Student: The target is the addiction module antidote protein, HigA family, from Chloroflexota: METRDFGPLHPGEVLLEEFLTPLKISQHQLALAMRVAQQKINDIVRGKRSITPDTALRLAAALGTTPEFWLGLQQEYDLDCARGLFGDRIQMEVSKLLPR
The starting minibinder is: MRRRRRRRRLRRIEIVIKLLRKSGNGDPEAVLRIVSYLLKRLARLMSPFKDFSPSDRRTLKKIKFAIVKLAKRFRRKRRRRRRRRKAA

Predicted structure:
Amino acid sequence: METRDFGPLHPGEVLLEEFLTPLKISQHQLALAMRVAQQKINDIVRGKRSITPDTALRLAAALGTTPEFWLGLQQEYDLDCARGLFGDRIQMEVSKLLPR
Amino acid sequence: MRRRRRRRRLRRIEIVIKLLRKSGNGDPEAVLRIVSYLLKRLARLMSPFKDFSPSDRRTLKKIKFAIVKLAKRFRRKRRRRRRRRKAA
């Protein structure tokens, strides 16, 4: 639970905390509206499943956002994770081609 | 614990606003519902009895300004959409 207060922000946390909970939409209700298995929504909310373009399109249709909103959240998360896992190594081994 | 949860919540709100602004043209009715919730949540965080650091206060002001701008944008879109539907 302490790891939820730190670390990369998974789009599933945003979906749960800033959409489903305040709008009083259950995961079951969302899954039905999106025509997906409820386990898929549960996995996303728990941070165990990424938002694919298909899922982003379905979320946008159901919730009224754009699909780019959800893919943007996923991109931020993926980059945060990658920086944590590989960032120092990449900085050390990759050559700069353009001066800052 | 209280400061860490508050910071996490502010981070979530910041990125939601950033991406709503960047991603463009969601459904105005749905976006304004989300924005209304965010304003209510921000108002609770800005309670006059809460003690905020200067850094937290700056962050809250920035978020509030961004939400207000976003709300204005989508209110205009909603008005235009409603006028078109009534005219049809």
């Amino acid at each position: 639970m302490e790891t939820r207060d730190f670390g990369p922000l998974h789009p599933g946390e945003v979906l749960l905390e800033e959409f489903l909970t305040p709008l009083k939409i259950s995961q079951h209700q969302l899954a039905l509206a999106m025509r997906v298995a409820q386990q898929k929504i549960n996995d996303i909310v728990r941070g165990k499943r990424s938002i694919t373009p298909d899922t982003a399109l379905r979320l946008a249709a159901a919730l009224g956002t754009t699909p780019e909103f959800w893919l943007g959240l996923q991109q931020e998360y993926d980059l945060d994770c990658a920086r944590g896992l590989f960032g120092d190594r990449i900085q050390m081994e990759v050559s700069k081609l353009l001066p800052r | 614990m209280r400061r860490r949860r508050r910071r996490r919540r502010l981070r979530r709100i910041e990125i939601v606003i950033k991406l709503l602004r960047k991603s463009g043209n969601g459904d105005p009715e749905a976006v304004l519902r989300i924005v209304s919730y965010l304003l209510k949540r921000l108002a609770r965080l800005m309670s006059p009895f809460k003690d905020f650091s200067p850094s937290d206060r700056r962050t809250l002001k920035k978020i509030k300004f961004a939400i207000v701008k976003l709300a204005k944008r989508f209110r205009r879109k909603r008005r235009r959409r409603r006028r078109r539907r009534k005219a049809a």

Tutor: Every structure and every effect on binding here is a computed prediction, not a measurement.

Student: What happens with the binder's leucine 19 to alanine?

Tutor: The modelled interface deteriorates sharply. Leu19, in the binder's first helix, rests against the target's Phe69, Gly72 and Leu73. Alanine loses Gly72 and probably leaves this hydrophobic patch underfilled. The starting design remains our template, the best so far, on which each mutant is built.

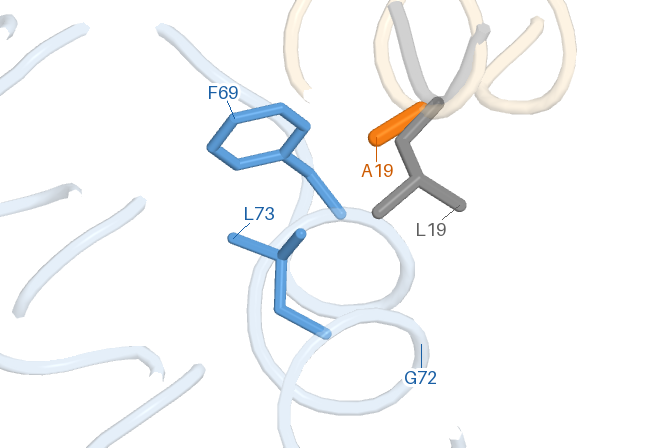
Leucine 19 to alanine beside target Phe69, Gly72 and Leu73, with the old side chain gray, the new one orange and target residues blue. Dashes in these pictures mark polar contacts in a single prediction; only those that persist from model to model count as bonds in the text.

Student: And next door, leucine 20 to valine?

Tutor: This mutant ranks far lower. Leu20 also leans on the target's Phe69. Valine yields no reliable pose, so its contacts are unknown, but a shorter side chain that branches near the backbone may fit poorly against the ring.

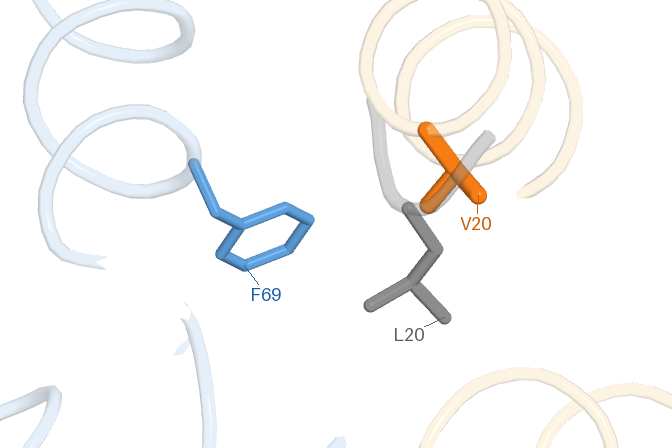
Leucine 20 to valine near target Phe69.

Student: What about valine 31 to alanine?

Tutor: That is expected to hurt. Either residue, in the second helix, only grazes the target's Gly64, so direct contacts explain little. Elsewhere, binder Ile15 gains target Leu9 and binder Arg33 loses target Leu23, which may reflect a shift in the helices.

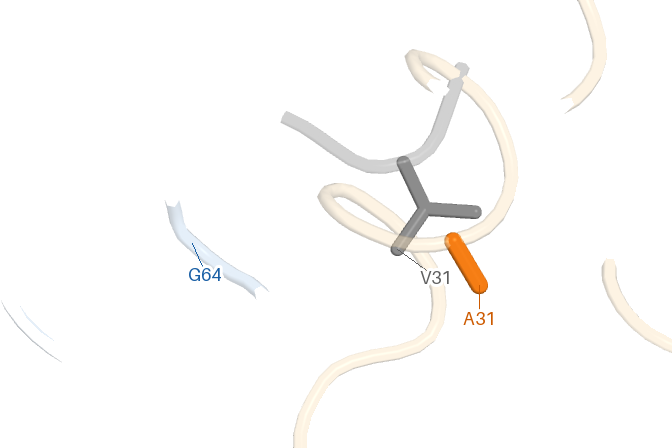
Valine 31 to alanine near target Gly64.

Student: Suppose we combine arginine 12 to lysine with aspartate 27 to serine.

Tutor: The pair is predicted to destabilize the complex severely. Arg12, in the first helix, lies against the target's Leu9 and Glu17 and forms salt bridges with Glu13 and Glu18. Lysine bridges Glu13 and Glu17 but loses Glu18. In the loop, Ser27 preserves the backbone hydrogen bond to target Gly64. That makes the missing arginine the likelier cause, though neither replacement is isolated.

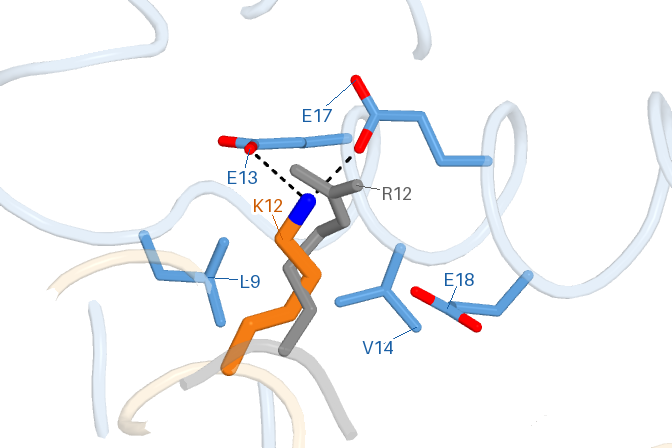
Arginine 12 to lysine among target Leu9, Glu13, Val14, Glu17 and Glu18.

Student: How about arginine 11 to lysine, arginine 12 to glutamate, leucine 20 to methionine and alanine 30 to glycine?

Tutor: Together they rank far lower, with no trustworthy pose. In the template, Arg11 binds the target's Gly7 backbone and Asp80, and Ala30 touches its Gly64. Glu12 would bring negative charge to a cluster of target glutamates, a plausible problem, but any of the replacements could contribute.

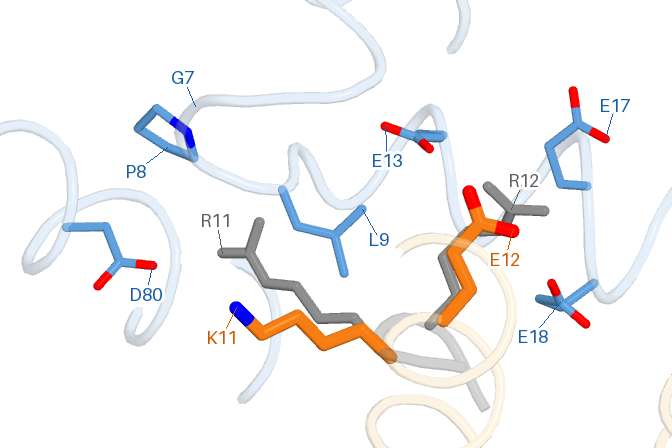
Arginine 12 to glutamate and arginine 11 to lysine, overlaid on the template's pose near target Gly7, Glu13, Glu17, Glu18 and Asp80.

Student: Take arginine 8 to histidine, isoleucine 15 to valine, lysine 18 to arginine and serine 23 to proline.

Tutor: The ranking hardly moves, so the template stays. His8 gives up arginine's hydrogen bonds to the target backbone but touches target Phe6 and hydrogen bonds to Glu13. Val15 contacts target Leu9 instead of Leu73 and Glu76, while Arg18 retains the salt bridge to Glu76. Pro23 loses serine's contacts with target Thr66, Glu68 and Phe69. Gains and losses may cancel.

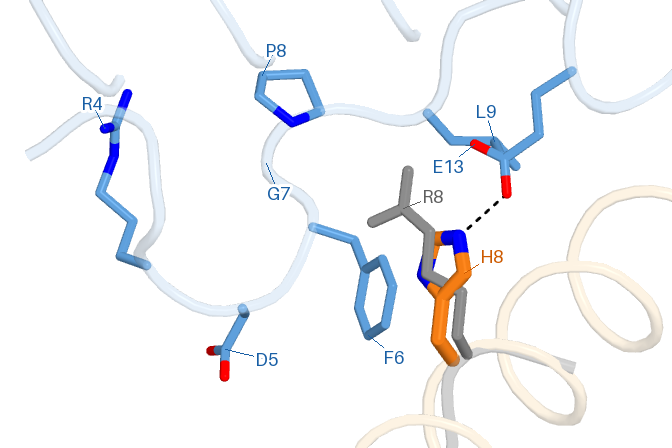
Arginine 8 to histidine beside target Phe6, Gly7, Pro8 and Glu13.

Student: What does valine 16 to leucine do?

Tutor: It is expected to reduce affinity greatly. Val16 sits in the first helix against the target's Glu18 and Phe69. The mutant has no dependable pose, but I suspect the space is too tight for leucine.

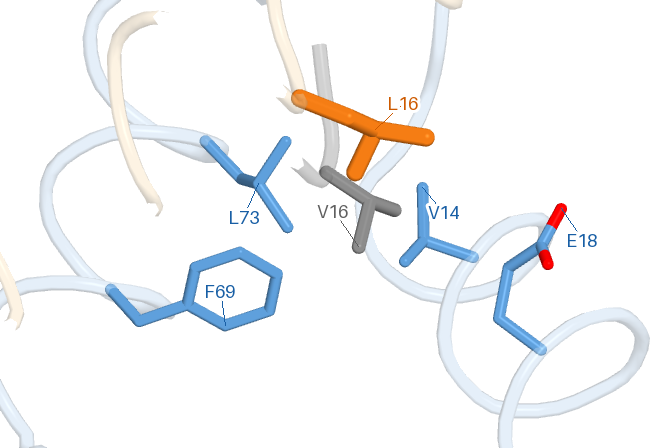
Valine 16 to leucine near target Val14, Glu18, Phe69 and Leu73.

Student: And serine 23 to histidine with tyrosine 37 to lysine?

Tutor: The modelled interface improves, and this mutant becomes the template. His23 stays against the target's Glu68 and Phe69 and hydrogen bonds to Thr66 through its own backbone. Lys37, in the second helix, keeps target Pro22 and adds Leu23. Lysine's long chain can pack like a hydrophobic group, which may help, but the credit belongs to the pair.

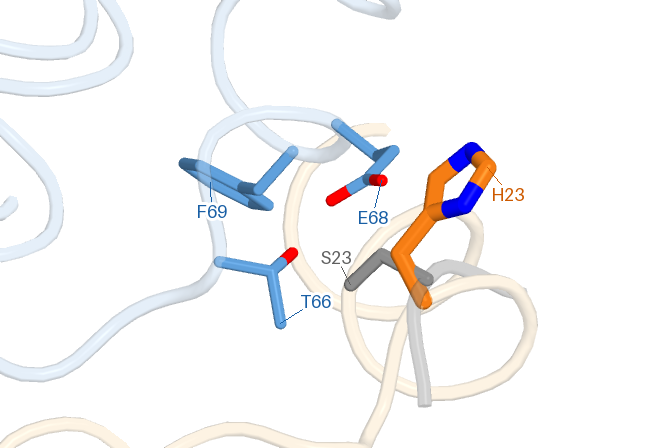
Serine 23 to histidine beside target Thr66, Glu68 and Phe69.

Student: How does valine 16 to serine fare?

Tutor: It ranks lower. Ser16 still touches the target's Phe69 but loses Glu18, and binder His23 slips off Phe69. Considering leucine too, this site seems to prefer a compact nonpolar side chain.

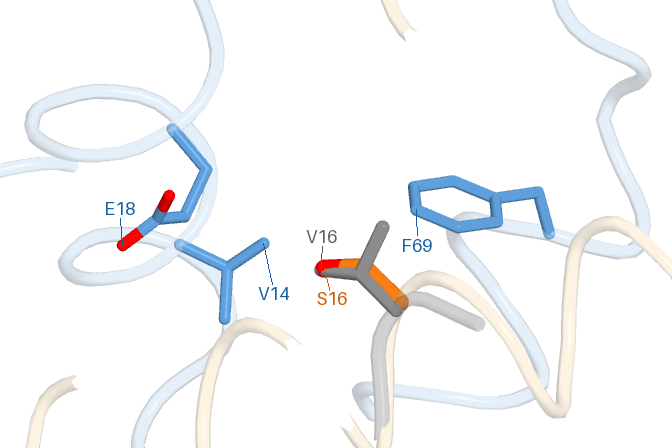
Valine 16 to serine near target Val14, Glu18 and Phe69.

Student: What of arginine 8 to phenylalanine with arginine 9 to lysine?

Tutor: Predicted affinity falls steeply. Phe8 lies against the target's Phe6 and Glu13, but its ring cannot replace the salt bridge to Glu13 or the hydrogen bonds to the backbone around Gly7. Histidine at least kept a polar link. Binder Arg9 only brushed target Glu18, and Lys9 has no lasting contact, so position 8 is the stronger suspect.

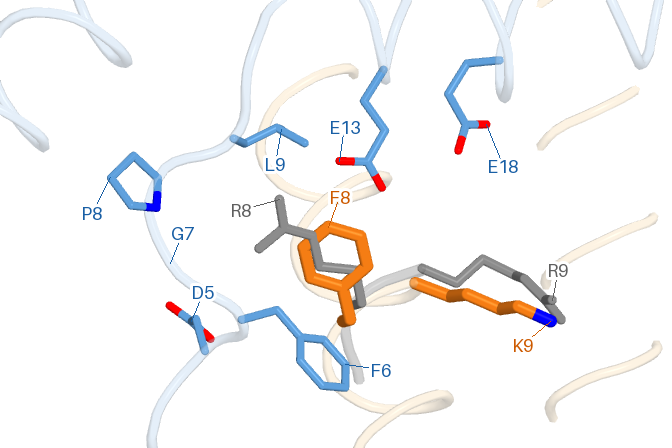
Arginine 8 to phenylalanine and arginine 9 to lysine near target Phe6, Gly7, Glu13 and Glu18.

Student: And arginine 8 to leucine plus arginine 12 to isoleucine?

Tutor: These are expected to hurt badly, and no convincing pose emerges. Both arginines pair with the target's Glu13, and Arg12 also with Glu18. Hydrocarbon side chains would presumably leave those charges without partners.

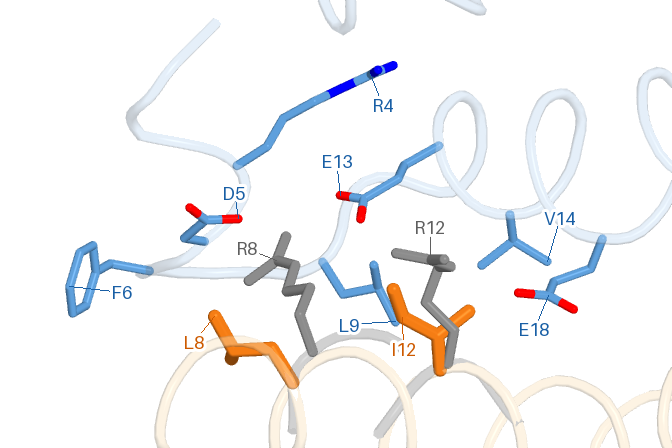
Arginine 12 to isoleucine and arginine 8 to leucine, overlaid on the template's pose near target Phe6, Leu9, Glu13 and Glu18.

Student: What comes of glycine 26 to alanine?

Tutor: It is predicted to stabilize the complex, giving us a new template. Gly26, in the binder's loop, only skims the target's Gly64, Thr65 and Thr66, whereas alanine settles against Thr65. Binder His23 now rests on Thr66, losing its hydrogen bond there and its contact with Phe69. The added methyl group may improve the fit or stiffen the loop.

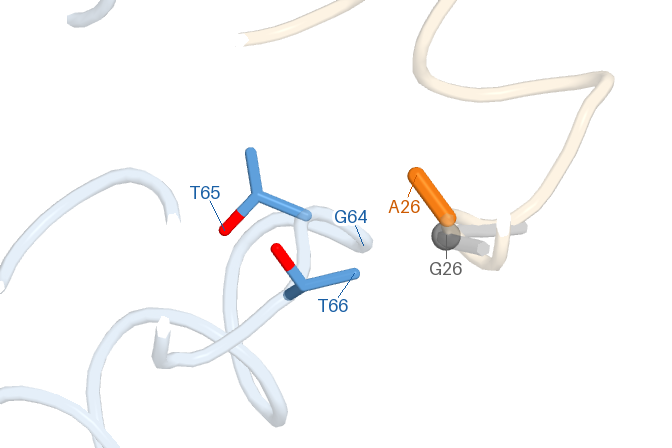
Glycine 26 to alanine beside target Gly64, Thr65 and Thr66.

Student: Consider arginine 5 to leucine, arginine 8 to lysine, isoleucine 15 to valine and leucine 19 to glutamine.

Tutor: The modelled interface deteriorates. Position 5 stays clear of the target, and Val15 touches target Leu9. Lys8 contacts target Phe6 but loses the backbone hydrogen bonds and the Glu13 bridge. Gln19 keeps leucine's neighbors and hydrogen bonds to target Glu76, yet brings a polar group onto a hydrophobic patch. Binder Arg11 also loses its bridge to target Asp80. These effects cannot be separated.

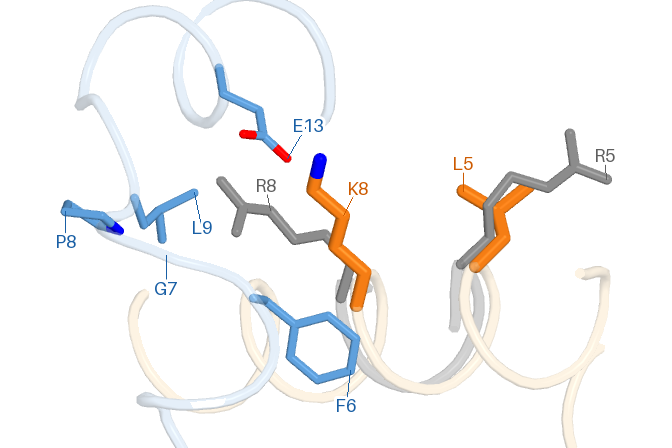
Arginine 8 to lysine and arginine 5 to leucine, with target Phe6, Gly7, Pro8, Leu9 and Glu13.

Student: What does leucine 19 to alanine do in this template?

Tutor: It is again expected to reduce affinity, though less drastically. Ala19 reaches only the target's Phe69, losing Gly72 and Leu73, and binder Lys18 parts from target Glu76. Leucine's bulk seems useful in both backgrounds.

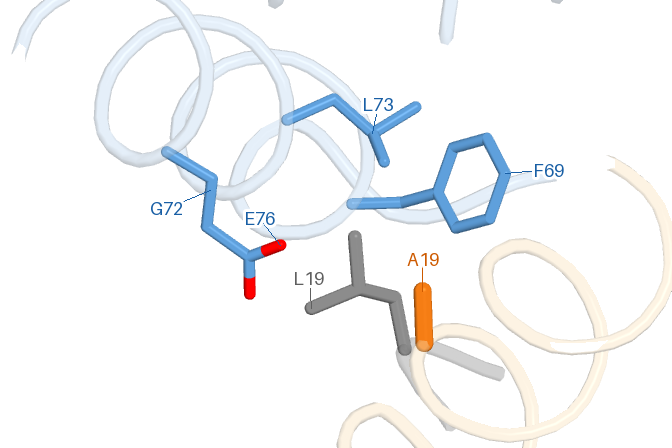
Leucine 19 to alanine near target Phe69, Gly72, Leu73 and Glu76.

Student: How about arginine 11 to histidine, lysine 18 to arginine, glycine 24 to proline and leucine 38 to methionine?

Tutor: This mutant ranks higher and takes over as the template. His11 trades arginine's links to target Gly7 and Asp80 for packing against Thr3 and Phe6. Arg18 maintains the bridge to target Glu76. Pro24 makes no persistent contact, though it might rigidify the loop, and Met38, like leucine, only grazes target Glu18. The new packing is a possible explanation, but no replacement is tested alone.

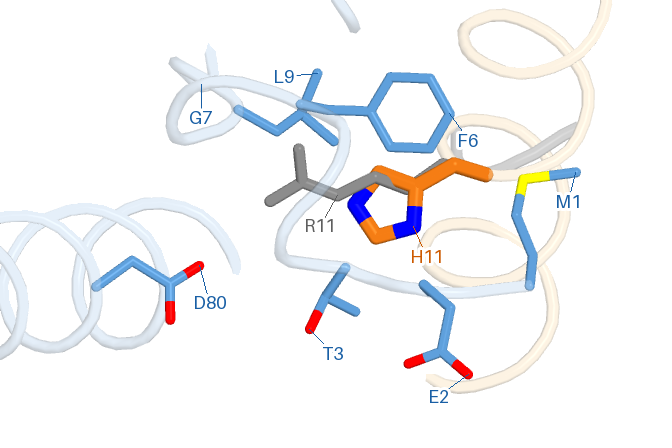
Arginine 11 to histidine near target Thr3, Phe6, Gly7 and Asp80.

Student: And isoleucine 34 to valine with serine 36 to alanine?

Tutor: Predicted affinity is essentially unchanged, and the template stands. In the second helix, Val34 keeps the target's Phe19 but loses Leu23, while position 36 stays out of contact. This edge seems to tolerate a little trimming.

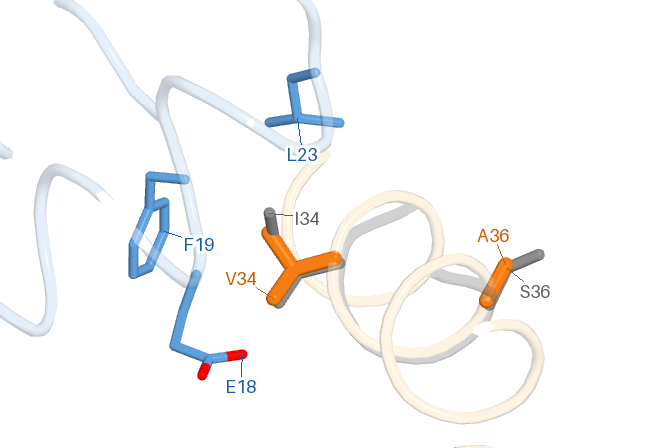
Isoleucine 34 to valine and serine 36 to alanine, with target Glu18, Phe19 and Leu23.

Student: What about isoleucine 15 to lysine with asparagine 25 to glutamate?

Tutor: They rank about level with the template, which we keep. Lys15 retains the target's Leu9 and adds salt bridges to Glu76 and Asp80. Glu25 rests on target Thr66 but sits near the like charge of Glu68. Repulsion may offset the attraction, or exposed salt bridges may simply add little.

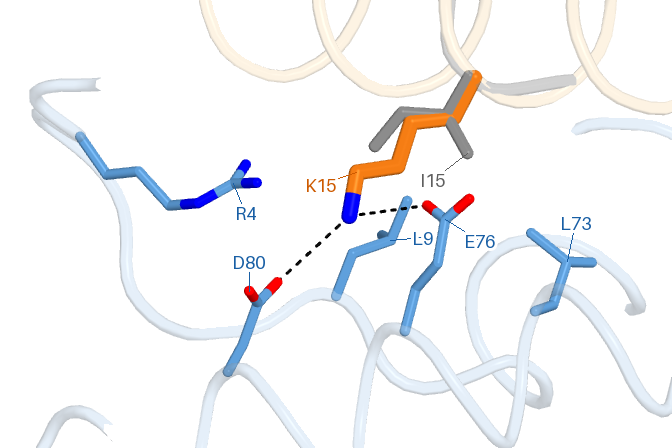
Isoleucine 15 to lysine near target Leu9, Glu76 and Asp80.

Student: What is the effect of arginine 12 to isoleucine alone?

Tutor: It is predicted to destabilize the complex greatly, leaving no reliable pose. The template's Arg12 lies along the target's Leu9, Val14 and Glu17 while bridging Glu13 and Glu18. Isoleucine has neither that reach nor that charge. This isolates position 12, and the earlier lysine mutant hints that charge alone may not suffice.

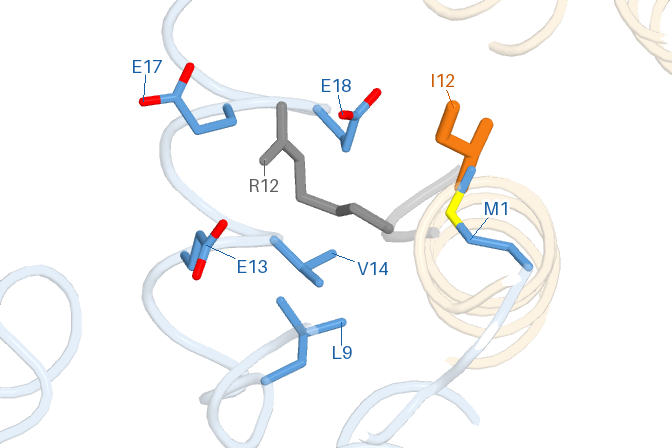
Arginine 12 to isoleucine, overlaid on the template's pose near target Leu9, Glu13, Val14, Glu17 and Glu18.

Student: And arginine 8 to alanine, arginine 12 to glutamine, leucine 20 to arginine and histidine 23 to glutamine?

Tutor: The mutant ranks far lower and lacks a credible pose. It removes the arginines that bridge target Glu13, puts a charge where leucine met Phe69, and alters the loop residue touching Thr66 and Glu68. Several of these could hurt.

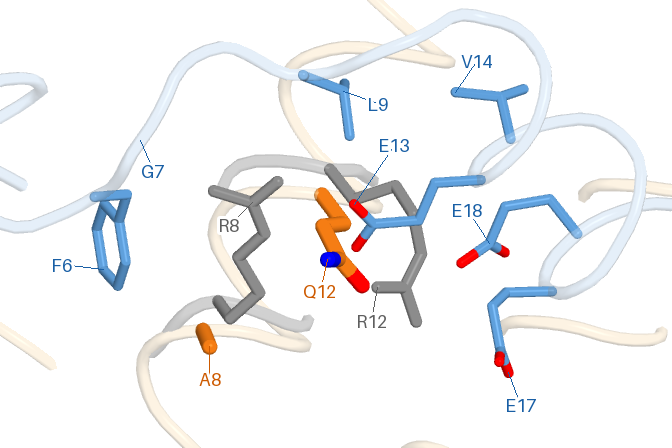
Arginine 12 to glutamine and arginine 8 to alanine, overlaid on the template's pose near target Phe6, Gly7, Glu13 and Glu18.

Student: Which design is best overall?

Tutor: The template carrying His11, Arg18, His23, Pro24, Ala26, Lys37 and Met38. It ranks far above the start, and its interface is predicted with confidence. Its sequence is: MRRRRRRRRLHRIEIVIRLLRKHPNADPEAVLRIVSKMLKRLARLMSPFKDFSPSDRRTLKKIKFAIVKLAKRFRRKRRRRRRRRKAA

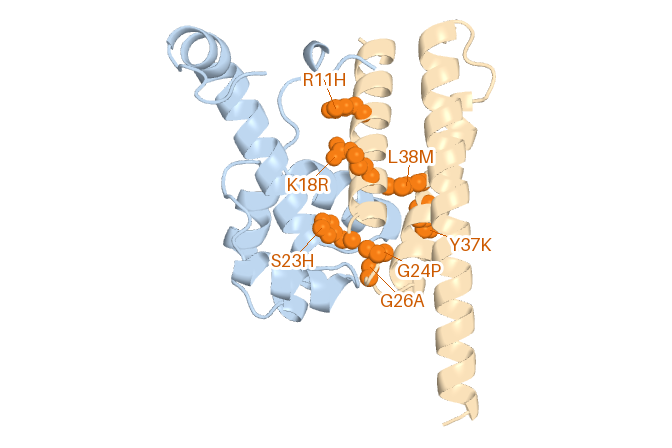
The whole final complex, with the target pale blue, the binder pale orange and side chains that differ from the start as orange spheres.

Student: So what does this target want from a binder?

Tutor: The predictions favor a helix offering positive charge to the target's Glu13 and Glu18, and fitted hydrophobic groups around its Phe69. On the binder, that means arginine at 12, a hydrogen-bonding side chain such as arginine at 8, compact valine at 16 and leucines at 19 and 20. A positive residue at 18 pairs with target Glu76.

In the loop, they favor alanine at 26 against target Thr65. His23 with Lys37, and His11 with Arg18, Pro24 and Met38, are supported only as groups. Positions 15 and 34 appear more forgiving. The predictions argue against replacing Arg12, making position 8 nonpolar, enlarging Val16 or making it polar, and shrinking Leu19, Leu20 or Val31.